# Substitutions in a minibinder against EutP

The surface this binder covers is mostly helical, with a pair of arginines at one edge, threonines and methionines across the middle, and a glutamate and a short loop at its margins. It belongs to the ethanolamine utilization protein EutP from Secundilactobacillus. Nothing was tested at the bench, so all structures and binding effects here are computed.

Target sequence: MGKRPMFVGPIGCGKTSLIQRLTDQTYHYNKTQSIEYIQDYIDTPGEFIEHRRMYTNIATTGMEASVIVIIQAVNDSRLIFPEGFSTMFSSPAIGVVNKIDLIDNDTKSADFQRVAGQLKRAGATTIVPVSALKATNIDQLSQQIHAHLTSKDWDVKQ

Starting binder, 67 residues: SEELRREFEEIIRRMKENGALPGLVRFFKEQYEIFKDDEKDLREWMKDFRKLFRKFMRLKEEERRNQ

Predicted starting complex, target first:
Amino acid sequence: MGKRPMFVGPIGCGKTSLIQRLTDQTYHYNKTQSIEYIQDYIDTPGEFIEHRRMYTNIATTGMEASVIVIIQAVNDSRLIFPEGFSTMFSSPAIGVVNKIDLIDNDTKSADFQRVAGQLKRAGATTIVPVSALKATNIDQLSQQIHAHLTSKDWDVKQ
Amino acid sequence: SEELRREFEEIIRRMKENGALPGLVRFFKEQYEIFKDDEKDLREWMKDFRKLFRKFMRLKEEERRNQ
Repeated sequence: MGKRPMFVGPIGCGKTSLIQRLTDQTYHYNKTQSIEYIQDYIDTPGEFIEHRRMYTNIATTGMEASVIVIIQAVNDSRLIFPEGFSTMFSSPAIGVVNKIDLIDNDTKSADFQRVAGQLKRAGATTIVPVSALKATNIDQLSQQIHAHLTSKDWDVKQ
Repeated sequence: SEELRREFEEIIRRMKENGALPGLVRFFKEQYEIFKDDEKDLREWMKDFRKLFRKFMRLKEEERRNQ
């Protein structure tokens, strides 16, 4: 089964910056443990989720993932992830609402609730508000991702 | 074409026999319905579906060897 998180999100969602923040945090943690978290991850081209034909390619890529991270910026008004999107995967989905700095971190705002609702209907079991730009809640997202990874941490640490 | 439809159904059958989740099977049946009315679209989509099927079977074989 997959040991890597898979990141899915449209162009402009901040996926690359978010992955970089997560990689930096994992690197610091793993430096003393000789284990690599989130250094080895599955990325998808941002344009893939915008095209229904490419969903088969996303499904193929996601077969090796231990958790599916679906990302939408709070200021993106499009319906990106269709209802039930996560049912194609055997692994759970985490919904990430990025760019919350644009709404002053106000998760009660209409924009946040709209995007979070879309991600929940897509099948995300957890919603994490973040700002990759400001490094807001990156530790919380990392903790959620690591909780779903097929763990060799236990085996390697021993 | 009927040939592509038969191939699609055979791949679905084999995936179900090898433990494909109901949600994944439903997803591909829905995808097939989107593309079936345009033979060119269906042929192109079937290329991607075949790639997925080969990867699915490869991963299932690996799981059996690691037990």

The binder meets the target through its second and third helices and a loop. Every substitution is in the binder, and each mutant is built from and compared with the current lead, initially the starting design.

## L21N + L52K

Binder loop residue Leu21 rests on target Ser90, while Leu52 in helix 3 covers target Thr56, Ala59, Thr60 and Met63. What happens when they become asparagine and lysine?

Prediction: The mutant is expected to be a much weaker binder. It cannot be placed reliably on the target. Putting a charge against a largely nonpolar patch may be costly, though the loop change could also contribute.

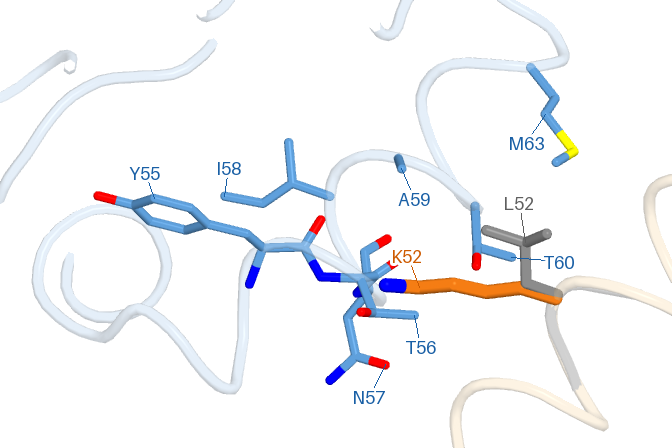
L52K overlaid on the earlier pose near target Thr56, Ala59, Thr60 and Met63, with the old side chain gray, the new one orange and the target blue. Dashes in these pictures mark polar contacts in a single prediction; the description keeps to bonds found in a majority of the models.

## F27L + D41E

Phe27 in binder helix 2 lies against target Tyr55 and Met88, and Asp41 in helix 3 forms a salt bridge with target Arg53. How do leucine and glutamate compare?

Prediction: Binding is expected to stay about the same, and the lead stands. Leu27 keeps the ring's partners, while Glu41 only grazes Arg53. New hydrogen bonds from binder Gln31 to target Thr56 and the Arg52 backbone may offset the lost bridge.

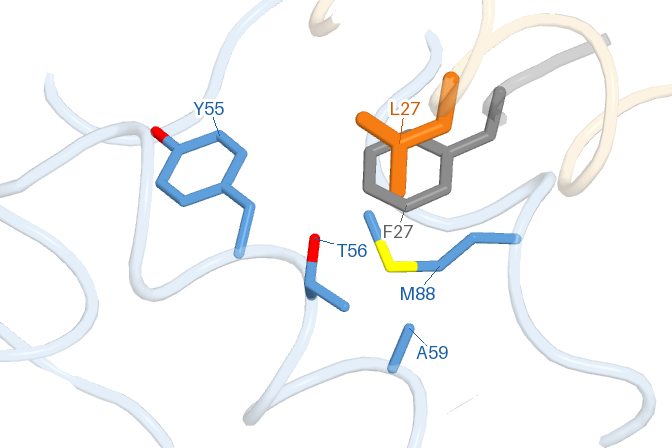
F27L beside target Tyr55 and Met88.

## F35L + L59H

Phe35 in binder helix 2 leans on target Arg53, and Leu59 in helix 3 on target Met63 and Glu64. What do leucine and histidine do here?

Prediction: The pair is predicted to weaken binding. No dependable pose emerges. Leucine lacks a flat face to lay against arginine, and histidine may be too polar beside methionine.

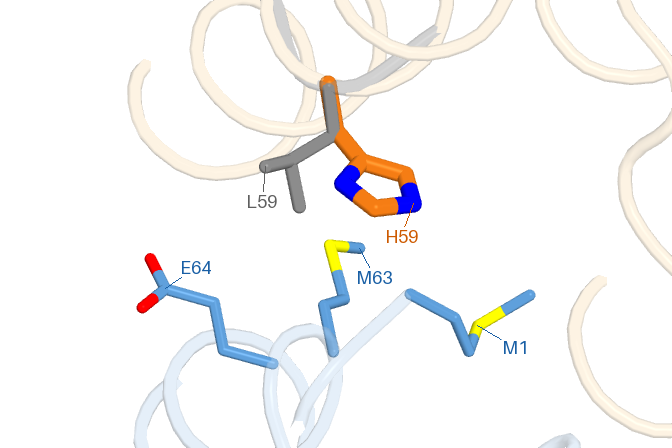
L59H overlaid on the earlier pose near target Met63 and Glu64.

## G23I + F27L

In binder helix 2, Gly23 skims target Thr87 and Met88, and Phe27 contacts target Tyr55 and Met88. What follows from isoleucine at the first and leucine at the second?

Prediction: This mutant comes out far behind, with its placement uncertain. Since F27L was tolerated alongside D41E, suspicion falls on Ile23, which may need more room than the site offers.

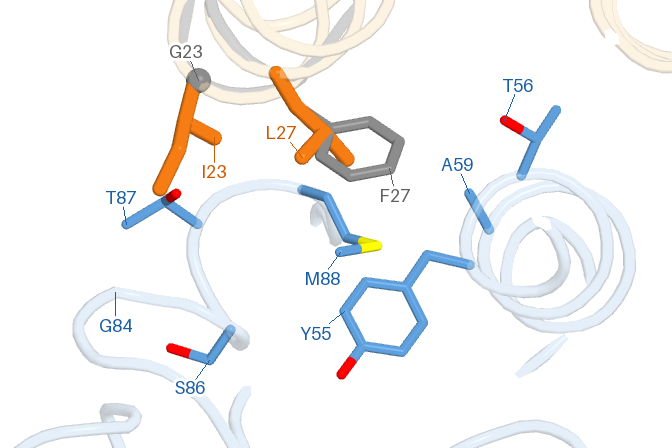
G23I + F27L overlaid on the earlier pose near target Tyr55, Thr87 and Met88.

## F27I + L52Q

Binder Phe27 sits against target Tyr55 and Met88, and Leu52 spans the target patch from Thr56 to Met63. How does the design fare with isoleucine and glutamine?

Prediction: It is a poorer predicted binder. The model settles on no clear pose. Isoleucine's early branch may fit badly, or glutamine's amide may go without partners.

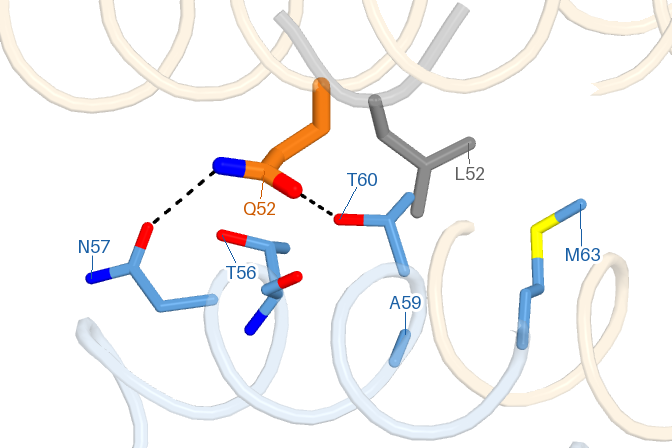
L52Q near target Thr56, Ala59, Thr60 and Met63.

## F27Y + F49Q

Binder Phe27 contacts target Tyr55 and Met88, while Phe49 in helix 3 only brushes target Thr56. What is the effect of tyrosine and glutamine in their places?

Prediction: Together they are expected to hurt. The binding geometry is unresolved. Both add polarity, and Gln49 might loosen the binder's own core.

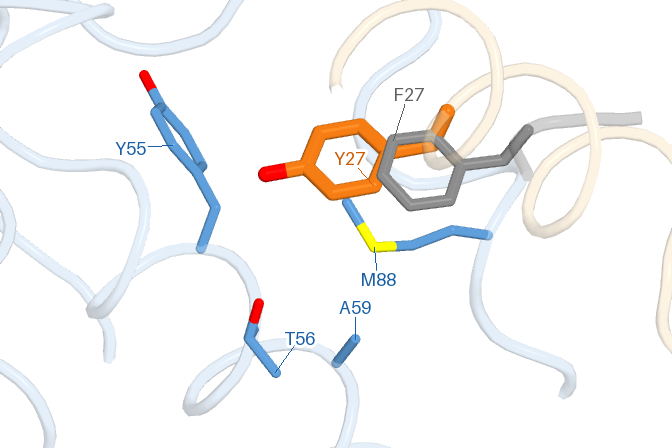
F27Y near target Tyr55 and Met88.

## L59Y + E63D

In binder helix 3, Leu59 meets target Met63 and Glu64, whereas Glu63 has no lasting partner on the target. What do tyrosine and aspartate bring?

Prediction: The mutant falls behind the current lead and lacks a trustworthy pose. As with histidine, a polar ring may suit position 59 less than leucine does, although aspartate could also destabilize the helix.

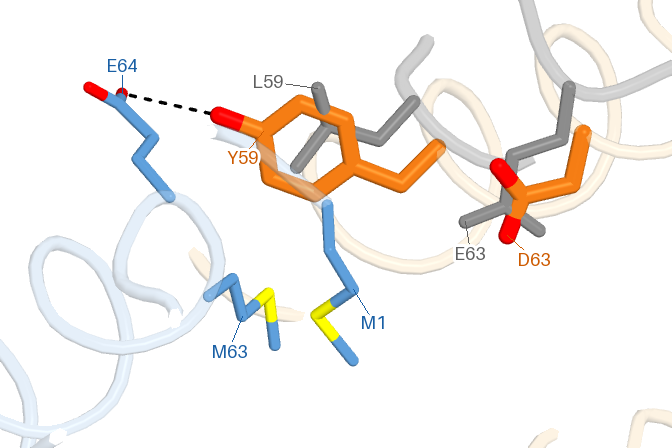
L59Y + E63D near target Met63 and Glu64.

## Q31F + L52A

Gln31 in binder helix 2 lightly touches target Arg52, Tyr55 and Thr56, and binder Leu52 covers target Thr56, Ala59, Thr60 and Met63. What if the first becomes phenylalanine and the second alanine?

Prediction: The pair is predicted to strengthen binding, and this mutant becomes the current lead. Phe31 settles against target Arg52 and Tyr55, while Ala52 just reaches Thr60 and Met63.

Binder Phe35 gains target Ile49, Lys55 gains target Met63, and Arg58 pairs with target Glu64. Binder Phe27 and Phe28 lose target Tyr55 and Thr56, respectively. A smaller residue 52 may let the helices reseat, but neither substitution is tested alone.

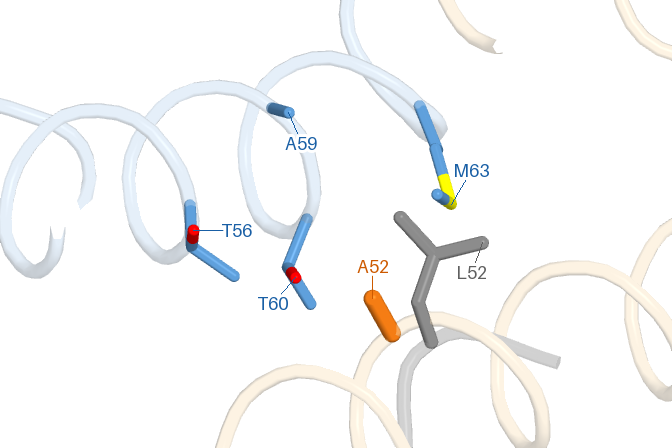
L52A facing target Thr56, Ala59, Thr60 and Met63.

## L21V + F31E + D41E

Binder Leu21 now contacts target Phe89 and Ser90, Phe31 lies on target Arg52 and Tyr55, and Asp41 grazes target Ile49. How do valine, glutamate and glutamate perform?

Prediction: A stronger binder is expected, and all three substitutions are carried forward. Val21 keeps Ser90, Glu41 still grazes Ile49, and Glu31 forms a salt bridge with target Arg52. Binder Phe27 picks up target Tyr55, Thr56 and Ala59, while Asp48 leaves Thr56. The new charge pair is a plausible source of the gain.

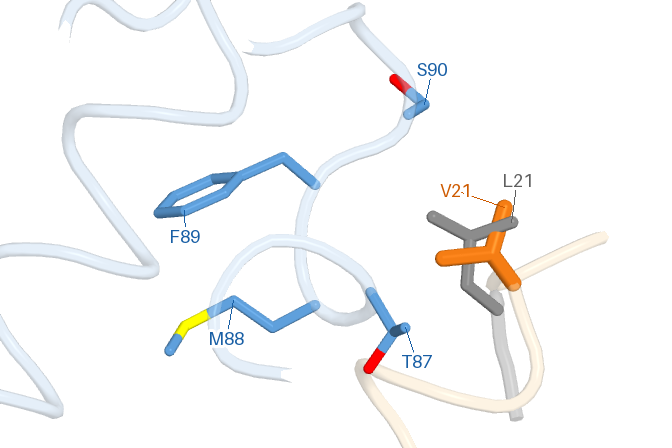
L21V beside target Phe89 and Ser90.

## F27Y + F35G

Binder Phe27 nestles among target Tyr55, Thr56, Ala59 and Met88, and Phe35 covers target Ile49, Arg52 and Arg53. What comes of tyrosine and glycine here?

Prediction: Binding is predicted to weaken sharply. Tyr27 hydrogen-bonds to the target Thr56 backbone but loses Met88, and Gly35 retains only a trace of contact with Arg52. Binder Glu44 and Ala52 lose their links to target Arg53 and Thr60. The new bond probably cannot repay so much lost packing.

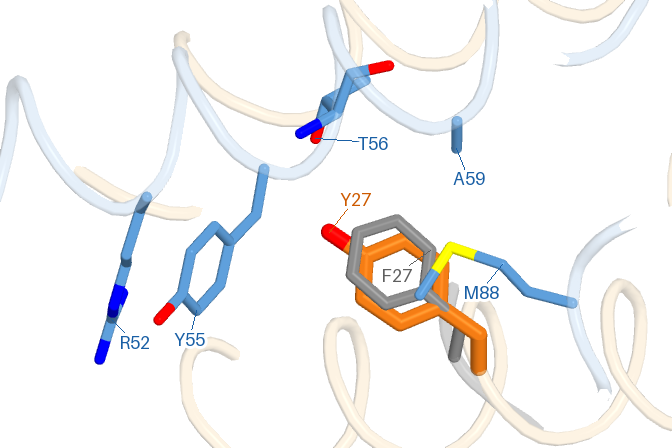
F27Y among target Tyr55, Thr56, Ala59 and Met88.

## F35E + D48N

Binder Phe35 covers target Ile49, Arg52 and Arg53, and Asp48 in helix 3 now makes a salt bridge with Arg53. Does predicted binding change with glutamate and asparagine?

Prediction: This mutant is expected to bind more weakly. Glu35 finds no steady partner and Asn48 merely brushes target Thr56. The Glu44 and Ala52 contacts of the binder lapse again. An acid near arginines apparently needs the right geometry to replace a ring and an established bridge.

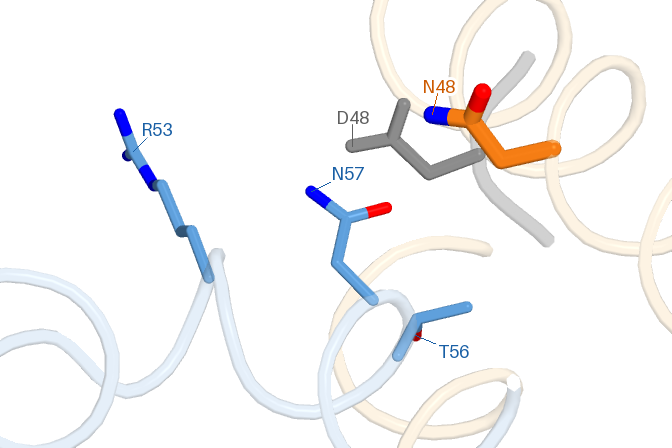
D48N near target Arg53 and Thr56.

## E44R + W45Y

In binder helix 3, Glu44 has a backbone hydrogen bond with target Arg53, and Trp45 hydrogen-bonds to target Thr56. What do arginine and tyrosine change?

Prediction: The substitutions are expected to hurt. Arg44 lies against the equally positive Arg53, Tyr45 hardly reaches Thr56, and binder Ala52 slips off target Thr60. Repulsion and lost hydrogen bonds could both contribute.

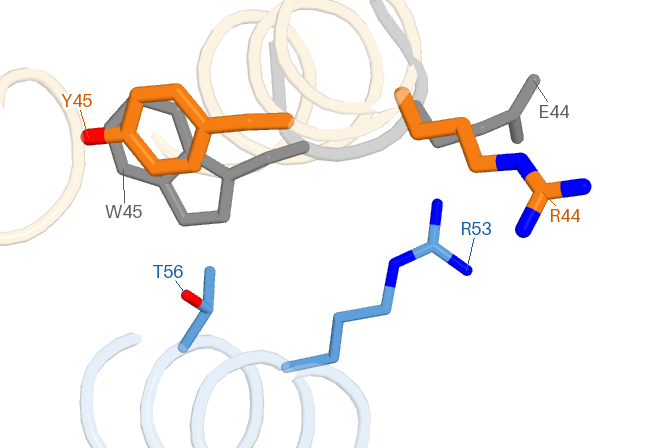
E44R + W45Y beside target Arg53 and Thr56.

## V21S + E44Y

Binder Val21 rests on target Ser90, and Glu44 bonds with target Arg53. How does a mutant with serine and tyrosine rank?

Prediction: It comes out behind. Ser21 makes only glancing contact with target Thr87. Tyr44 lies against Arg53, but binder Phe35 and Asp48 lose that arginine, and Ala52 loses target Thr60. The new ring may displace more useful partners.

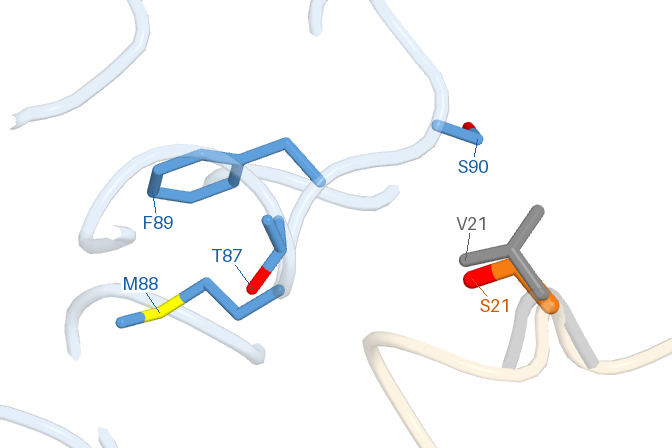
V21S near target Thr87 and Ser90.

## F35Y + F49L

Binder Phe35 contacts target Ile49, Arg52 and Arg53, while Phe49 has no consistent target contact. What results from tyrosine and leucine?

Prediction: The mutant is a better predicted binder and takes over as the current lead. Tyr35 keeps only Arg53, and Leu49 brushes target Thr56. Binder Glu41 gains a salt bridge with Arg53, and Asp48 returns to Thr56. These neighboring gains may explain the result, though the two substitutions cannot be separated.

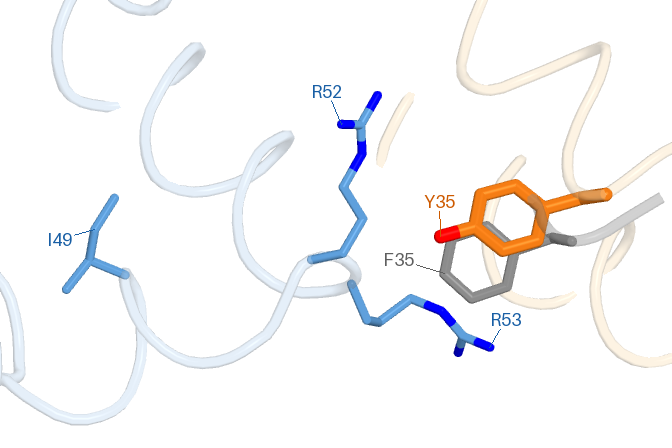
F35Y beside target Ile49, Arg52 and Arg53.

## E31Q + Y35F + A52L

Binder Glu31 pairs with target Arg52, Tyr35 leans on target Arg53, and Ala52 touches target Thr60. What happens when all three revert to their starting residues?

Prediction: A much weaker binder is expected. Gln31 only skims target Arg52, Arg53 and Thr56, and Phe35 stays on Arg53, but binder Glu41 loses its bridge. Leu52 regains its broad patch, and binder Lys55 bonds to the target Thr60 backbone. The lost salt bridges seem to outweigh the added contact.

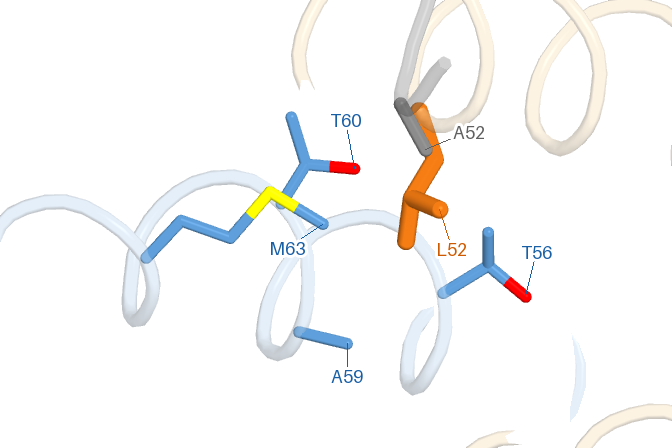
A52L facing target Thr56, Ala59, Thr60 and Met63.

## G23L + F28Y

In binder helix 2, Gly23 skims target Thr87 and Met88, and Phe28 grazes target Thr56. How are leucine and tyrosine received?

Prediction: The pair is predicted to weaken binding greatly, and no reliable pose is found. Crowding at position 23 would echo the isoleucine mutant, though Tyr28 may share the responsibility.

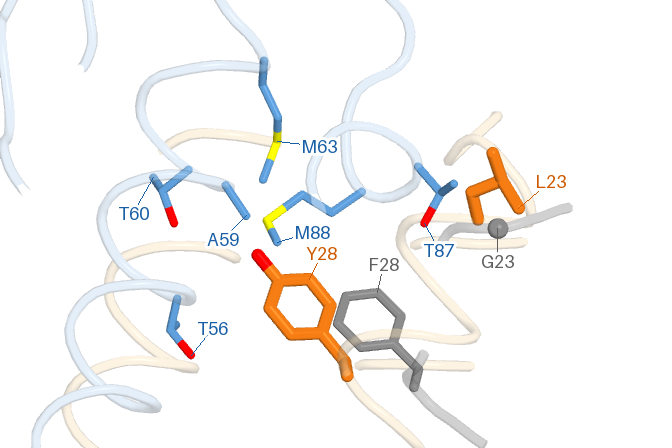
G23L + F28Y near target Thr56, Thr87 and Met88.

## R5E + K16E

Arg5 and Lys16 in binder helix 1 have no steady contact with the target. What does turning both into glutamate do?

Prediction: Binding is expected to be essentially unchanged, so the lead is kept. Neither glutamate engages the target, suggesting that charge at these positions matters little.

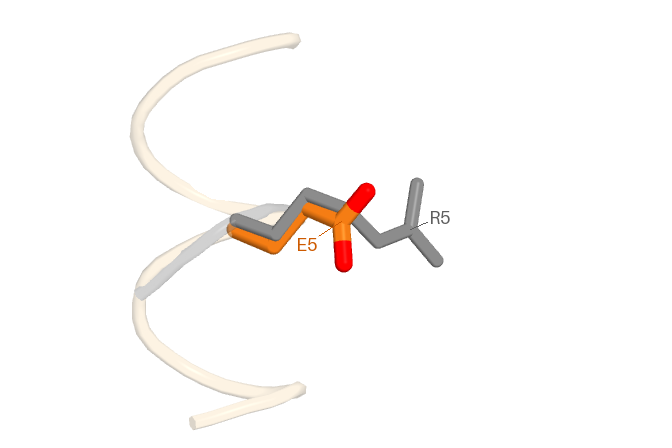
R5E, with no target residue close enough to draw.

## G23K + F28I

Binder Gly23 lies just beside target Thr87 and Met88, and Phe28 lightly touches target Thr56. What is the result with lysine and isoleucine?

Prediction: This mutant comes out far behind and cannot be positioned with confidence. Every larger residue tried at position 23 accompanies a large predicted loss, pointing to a lack of space, although each came with another substitution.

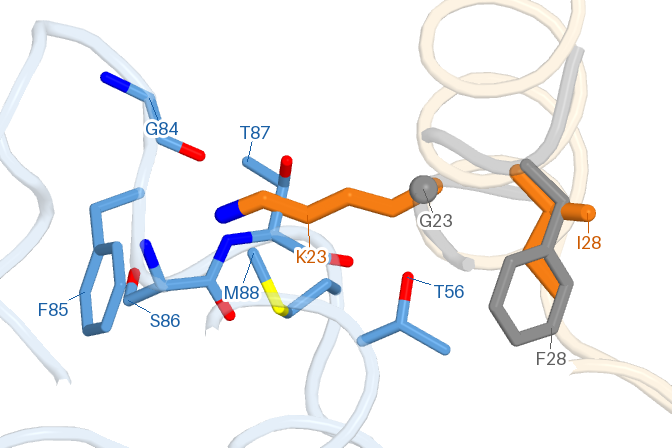
G23K + F28I overlaid on the earlier pose near target Thr56, Thr87 and Met88.

## The best design and what EutP favors

The best design is the lead established by F35Y + F49L. Relative to the start it carries L21V + Q31E + F35Y + D41E + F49L + L52A, and it is a far better predicted binder with a confidently modelled interface.

Final binder: SEELRREFEEIIRRMKENGAVPGLVRFFKEEYEIYKDDEKELREWMKDLRKAFRKFMRLKEEERRNQ

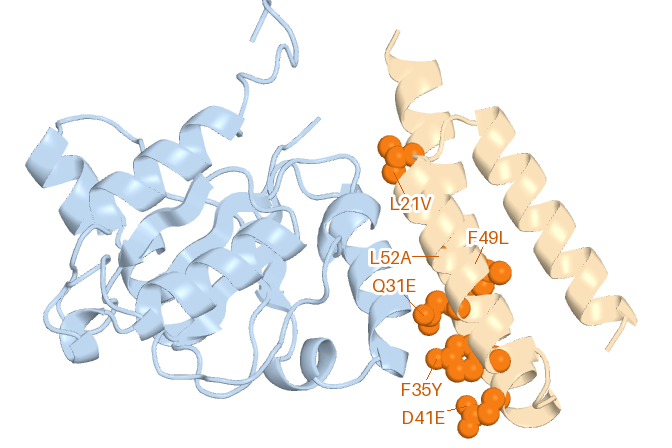
The final complex, with the target pale blue, the binder pale orange and side chains that differ from the start as orange spheres.

At target Arg52 and Arg53, the predictions favor well-placed acids at binder positions 31 and 41, with an aromatic ring at 35. Around target Thr56 and Thr60, they favor keeping binder Trp45 for its hydrogen bond, Asp48 alongside it and a small alanine at 52.

Nonpolar side chains carry most of the remaining modelled interface. Binder Val21 meets target Ser90, Leu24 and Phe27 cover target Met88, and Phe56 and Leu59 cover target Met63. Binder Lys55 adds a salt bridge to target Glu64.

The predictions argue against enlarging binder Gly23, placing polar residues at 21, 27, 52 or 59, removing the ring at 35, or replacing Glu44 with arginine or tyrosine next to target Arg53. Because the substitutions came in groups, these preferences for individual positions remain inferences.